# Side-chain swaps in a minibinder against Ribonuclease 3

The target was the RNase III domain of Ribonuclease 3 from Legionella pneumophila.

Target sequence: LERLCRRLNYHFNNIAYLKQALTHCSAGSDNYERFEFLGDSILSFVIANELFNRFPLHSEGQLSRLRSFLVKGEMLAEIAREIGLGDYLFLGQGELRSGGFRRTSILADALEAILAAIYLDGG

Starting binder sequence: MSRRRPSERAERAAENPENPEDVRQVFYELFDDGPESAAESGTPSARAWRRLARRIIRRARALR

Predicted complex (target, then binder):
């Protein structure tokens, strides 16, 4: 996990947050689902704040639509693949056999959960 | 005032975000801001993600 922390450019004070963010529901009850919920809100807020400041002449509807495209799973999964996130996921045996470490939805959800883990750890 | 104005590609995405390249450019511009980030390794999207993570850390520290 130390290599992943270097790729994230963040050192965890409590590594348990990162481990939970990497755990798919197939691999355990202390998994990333609640972190994903929180991380979605954190990501949406940070994106909205940046859009508000960068596009002062655009309507709420235009900003809202742009935000939805920026936070889509396709964007998040692309980033997750670039940092090699799939190599660090904890997956149950069946999910691992079906190639879950490559799945867009799992990669995107885990990346959102990592954002929450960083937030909870407080940097 | 520290933020640059959006590029033409970013402005097109704000008007109509259906072009994936325009949307990706907006993401890069939001989080890959300036000469400091030019020295960082990795692809533009990886650099942008790292800057996003740093902003999250700053926000968390400010709330405490």
């Amino acid at each position: 996990l130390e290599r992943l922390c270097r790729r994230l450019n963040y050192h965890f004070n409590n590594i348990a947050y990162l481990k939970q963010a990497l755990t798919h529901c197939s691999a355990g009850s202390d998994n990333y689902e609640r972190f994903e919920f929180l991380g979605d809100s954190i990501l949406s807020f940070v994106i909205a704040n940046e859009l508000f400041n960068r596009f002062p002449l655009h309507s709420e509807g235009q900003l809202s639509r742009l935000r939805s495209f920026l936070v889509k799973g396709e964007m998040l999964a692309e980033i997750a693949r670039e940092i090699g996130l799939g190599d660090y996921l904890f997956l149950g045996q069946g999910e691992l056999r079906s190639g879950g470490f490559r799945r867009t939805s799992i990669l995107a959800d885990a990346l959102e959960a990592i954002l929450a883990a960083i937030y909870l750890d407080g940097g | 005032m520290s933020r640059r104005r959006p590029s033409e590609r970013a402005e097109r995405a704000a008007e109509n975000p259906e072009n994936p390249e325009d949307v990706r450019q907006v993401f890069y511009e939001l989080f890959d801001d300036g000469p400091e980030s030019a020295a960082e390794s990795g692809t533009p999207s990886a650099r942008a993600w790292r800057r996003l993570a740093r902003r999250i850390i700053r926000r968390a520290r400010a709330l405490r």

All structures and binding effects were computed, not measured.

## 1. F31->M and I56->V

Our model suggested that F31->M with I56->V enhanced recognition of the target. The starting binder had no reliable placement. Now V56, on binder helix 4, rested against target I42 and Y119, while M31, on helix 2, grazed target I47 and E50. Neither swap could be credited alone, and the variant became the incumbent.

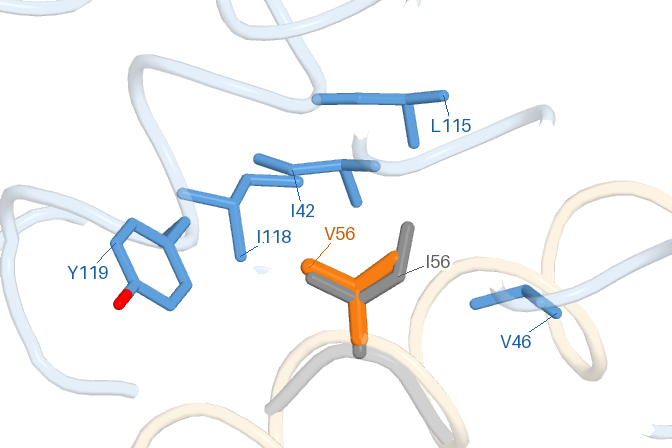
I56->V beside target I42, L115 and Y119, with the old side chain gray, the new one orange and target residues blue. Each close-up shows one of several predicted models, with close polar atoms joined by dashes; the text goes by what most predictions agree on, which may be fewer bonds.

## 2. R5->P, E8->P and A53->L

With R5->P, E8->P and A53->L, affinity was predicted to hold steady. Loop residue P5 gained a backbone hydrogen bond to target R54, while position 8 stayed unengaged. L53 pressed on target N9 and I118, but binder W49 lost I118, suggesting an even trade. The incumbent stayed.

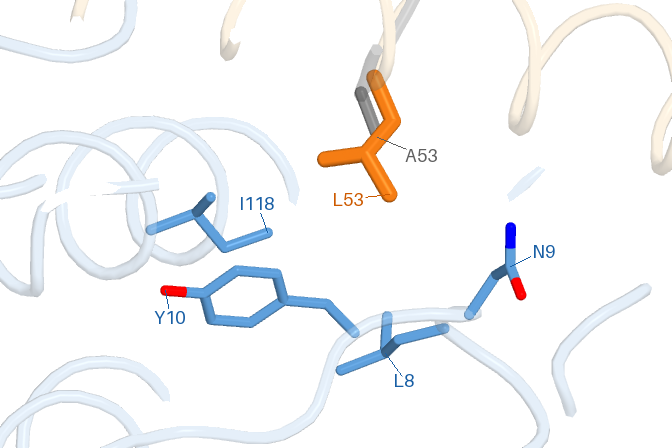
A53->L beside target N9 and I118.

## 3. S41->P and A53->L

S41->P with A53->L was modelled as binding-neutral and was not kept. Loop position 41 made no lasting contact either way. Leucine again reached target N9 and I118, where alanine had only brushed I118, but binder W49 and I57 both lost that residue.

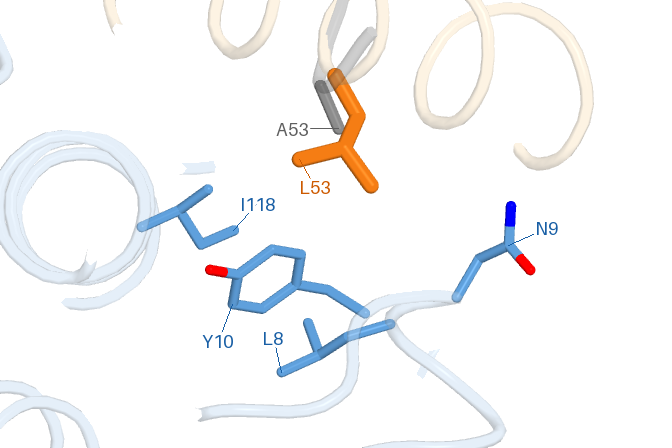
A53->L among target L8, N9, Y10 and I118.

## 4. R4->S and A60->M

The computed verdict on R4->S with A60->M was destabilizing for binding, and the incumbent stood. Although a like-charge approach to target R54 was removed, the binder could no longer be placed reliably. A60 had lain against target Y119, where methionine may have been too large.

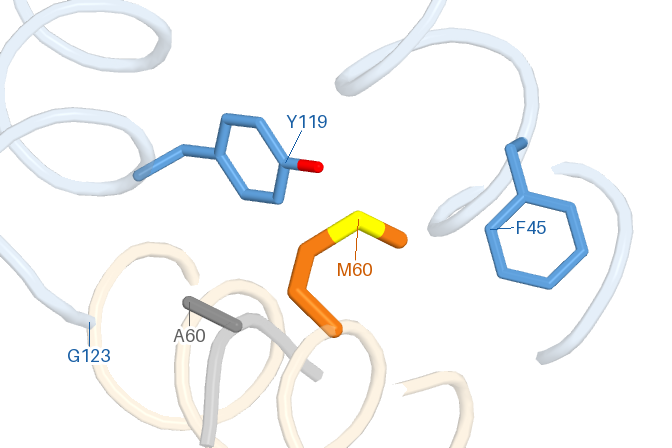
A60->M near target F45, Y119 and G123.

## 5. V56->T and A60->G

Modelling suggested that V56->T with A60->G hindered recognition, and both were dropped. The original residues had shared target Y119, and the variant had no dependable binding mode. Threonine brings a hydroxyl to a nonpolar patch, and glycine weakens helices; either could have been responsible.

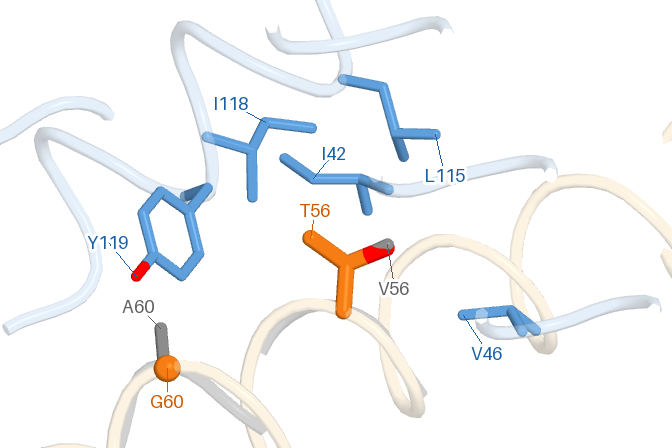
V56->T and A60->G near target I42 and Y119.

## 6. I57->A and R59->L

With I57->A and R59->L, predicted affinity rose, giving a new incumbent. A57 kept target G123 but gave up Y10 and I118, while L59 met target F45 as arginine had. Binder V56 gained target L115 and I118, and A60 gained target G122, so helix 4 may have settled more closely.

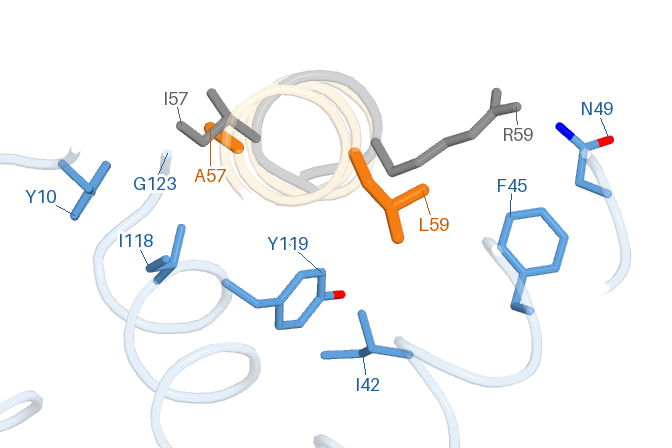
I57->A and R59->L with target Y10, F45, I118 and G123.

## 7. W49->F and A57->V

W49->F with A57->V was predicted to be binding-neutral, leaving the incumbent in place. Phenylalanine lost target I114 and the hydrogen bond to the L8 backbone, yet still met L8, I79, L111 and L115. V57 exchanged target G123 for Y10. Aromatic packing at position 49 seemed to matter more than the hydrogen bond.

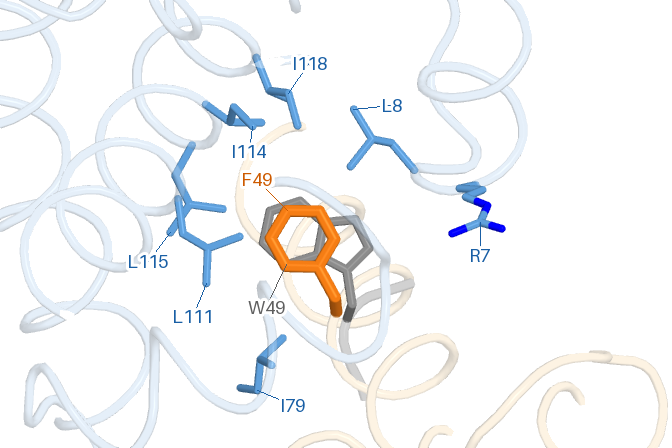
W49->F among target L8, I79, L111 and L115.

## 8. R24->Q and V56->L

For R24->Q with V56->L, the computed verdict was strongly destabilizing, and neither was kept. Glutamine reduced a salt bridge with target E78 to a hydrogen bond. L56 touched the same residues as valine, but binder L52 and R64 lost target L43 and Y119, respectively. Lost charge pairing, or extra bulk shifting the helix, could have explained the fall.

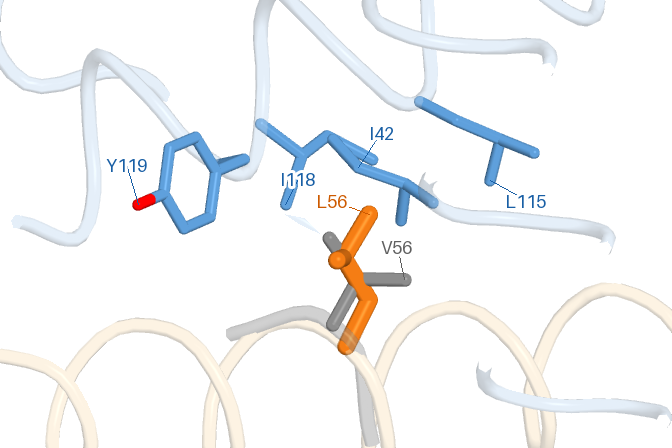
V56->L against target I42, L115, I118 and Y119.

## 9. P6->W, R24->V and A60->I

Our model suggested that P6->W, R24->V and A60->I severely hindered recognition, and the variant was discarded. P6 had met target F55, R24 target M75 and E78, and A60 target Y119 and G122. No trustworthy placement remained. A missing salt bridge and crowding at position 60 were plausible causes, though neither was isolated.

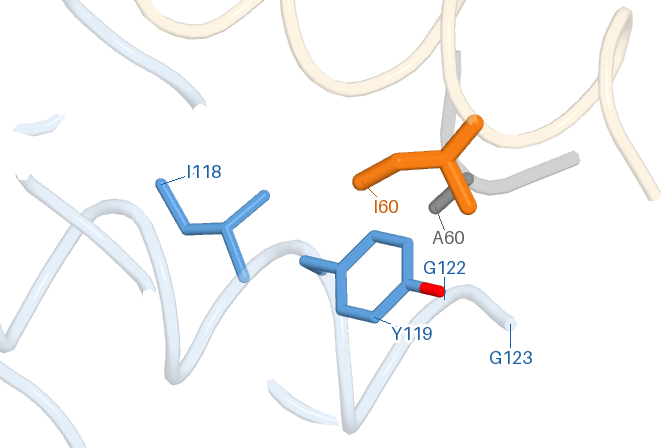
A60->I beside target Y119 and G122.

## 10. R54->L, L59->A and R61->L

When the binder carried R54->L, L59->A and R61->L, expected affinity fell sharply, so the incumbent remained. Binder position 54 lost a glancing contact with target N9, A59 no longer reached target F45, and L61 kept target G123. Uncovering F45 may have been costly, as may replacing two soluble arginines with leucines.

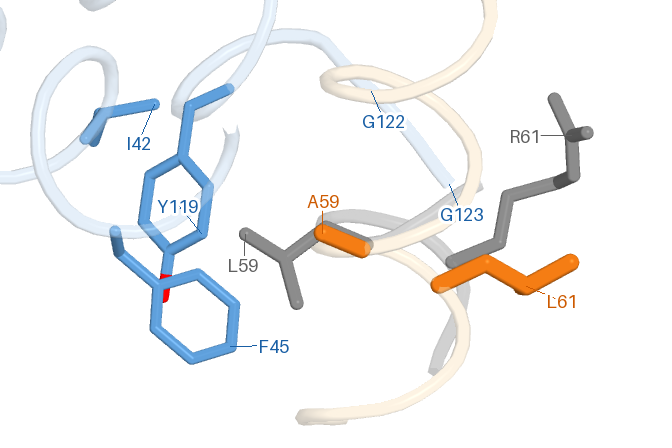
R61->L and L59->A near target F45 and G123.

## 11. R5->D, W49->R and A53->I

R5->D, W49->R and A53->I were together a predicted loss for binding and were set aside. D5 lost a backbone hydrogen bond to target R54, while I53 met target L8 and I118 more fully. R49 hydrogen-bonded to the target R7 backbone but abandoned L8, L111, I114 and L115, a hydrophobic cluster probably ill suited to a charge.

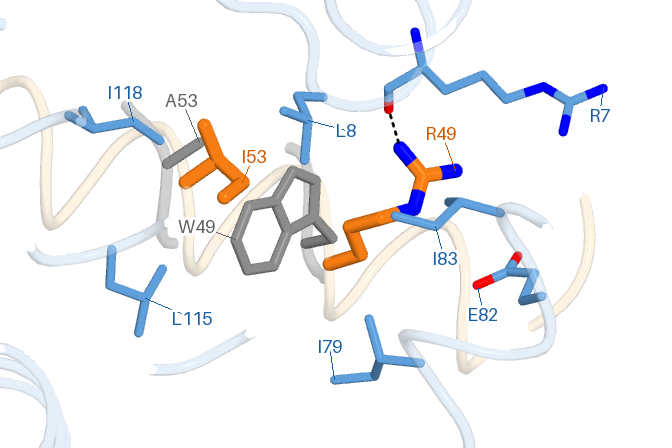
W49->R and A53->I among target R7, L8, I79 and I118.

## 12. E15->D, S45->L and A53->L

The computed verdict on E15->D, S45->L and A53->L was stabilizing, and this variant became the incumbent. D15 traded a faint contact with target R65 for a hydrogen bond to Q62. L45 extended serine's contact with target E82 to E78 and I79, plausibly burying more nonpolar surface. L53 leaned on target L8 and I118, while binder W49 lost L8.

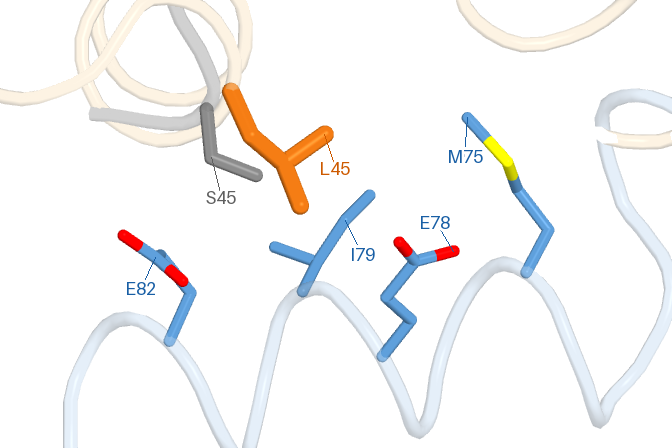
S45->L beside target E78, I79 and E82.

## 13. E8->P, E11->L and L53->A

Modelling suggested that E8->P, E11->L and L53->A left recognition about the same, and the incumbent stayed. P8 remained unengaged, and L11 only skimmed target F55 and H58. As A53 withdrew from target L8 and I118, binder W49 regained L8. Such compensation hinted that leucine 53 had not driven the preceding gain.

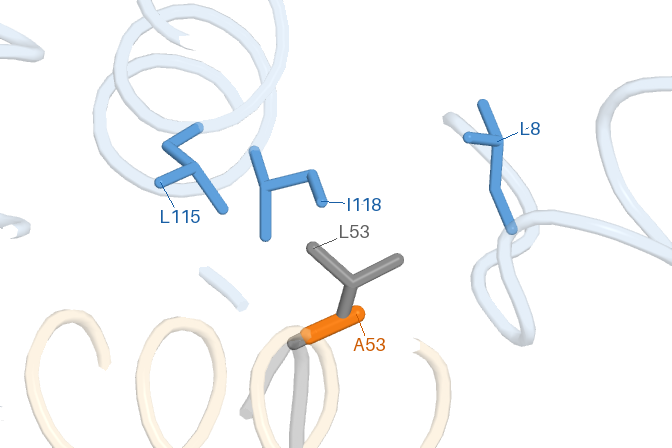
L53->A near target L8, L115 and I118.

## 14. N16->Q, F27->I and R61->S

With N16->Q, F27->I and R61->S, predicted affinity dropped steeply, and none was retained. The binder's position became uncertain. F27 had nestled among target I47, M75 and I79, whereas N16 had only grazed target R65 and R61 had met target G123. Losing the aromatic ring was therefore the likeliest cause, though unproven.

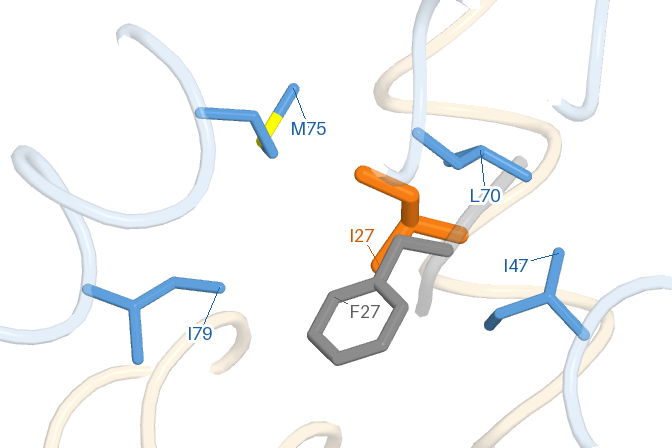
F27->I among target I47, M75 and I79.

## 15. R5->P, E11->M and A46->E

R5->P, E11->M and A46->E were a modelled gain for binding and were carried forward. Where alanine had brushed target E82, E46 formed a salt bridge with target R7 and touched I83. M11 lay against target F55 and H58, which glutamate had hardly engaged. P5 skimmed target R54, which gained bonds to binder R4 and the E29 side chain but lost other hydrogen bonds. Both charge pairing and packing may have contributed.

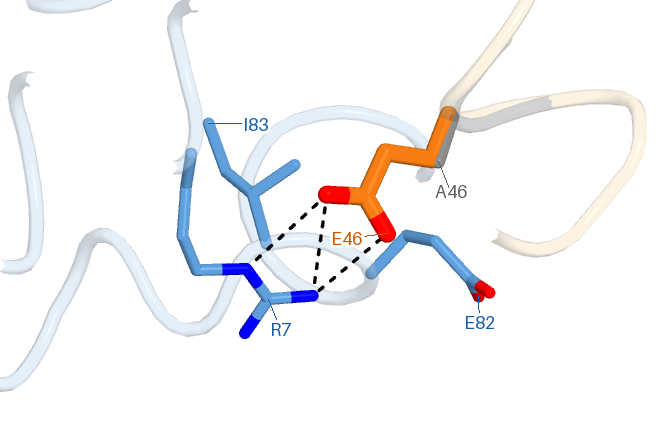
A46->E with target R7, E82 and I83.

## 16. R4->W, P17->F and E46->W

The computed verdict on R4->W, P17->F and E46->W was strongly destabilizing, and the incumbent held. F17 added target Q62 to proline's contacts, and W46 spread onto target L8 and I79. However, W4 lost the backbone hydrogen bond to target R54, and the salt bridges from binder E46 to target R7 and binder E18 to target R65 disappeared. Added bulk apparently could not replace these polar links.

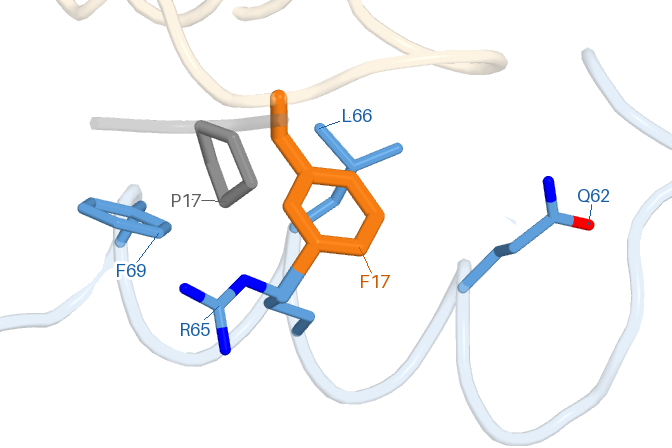
P17->F beside target Q62, R65, L66 and F69.

## What the target asked of a binder

The best design was variant 15, with a confidently modelled interface and far better predicted binding than the start. It carried R5->P, E11->M, E15->D, F31->M, S45->L, A46->E, A53->L, I56->V, I57->A and R59->L.

Final binder sequence: MSRRPPSERAMRAADNPENPEDVRQVFYELMDDGPESAAESGTPLERAWRRLLRRVARLARALR

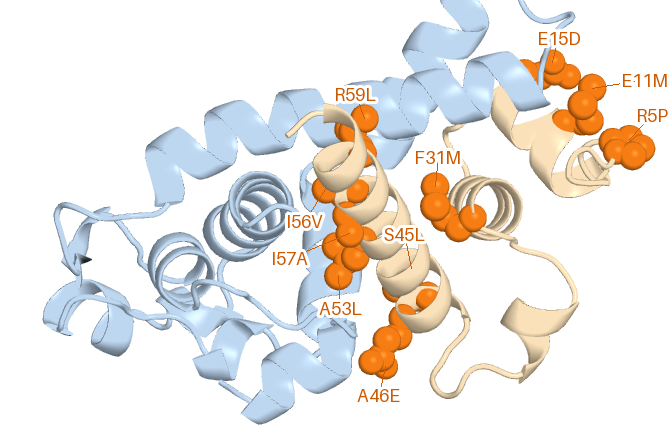
The final complex, with the target pale blue, the binder pale orange and side chains that differ from the start as orange spheres.

The predictions favored a closely fitted nonpolar face on binder helix 4: leucine at 45 and an aromatic residue at 49 around target I79, valine at 56 against target I42 and L115, leucine at 59 on target F45, and alanines at 57 and 60 near target G123 and Y119. Elsewhere they favored F27 against target M75 and I79, M11 against target F55 and H58, and salt bridges from binder E18, R24 and E46 to target R65, E78 and R7, respectively. Binder positions 8, 41 and 53 appeared tolerant.

Because swaps always came in groups, the cautions remained inferences. The predictions disfavored variants with a larger or polar residue in place of V56, a replacement for A60, a charge at 49, a smaller side chain at 27 or 59, or a broken salt bridge at 24 or 46.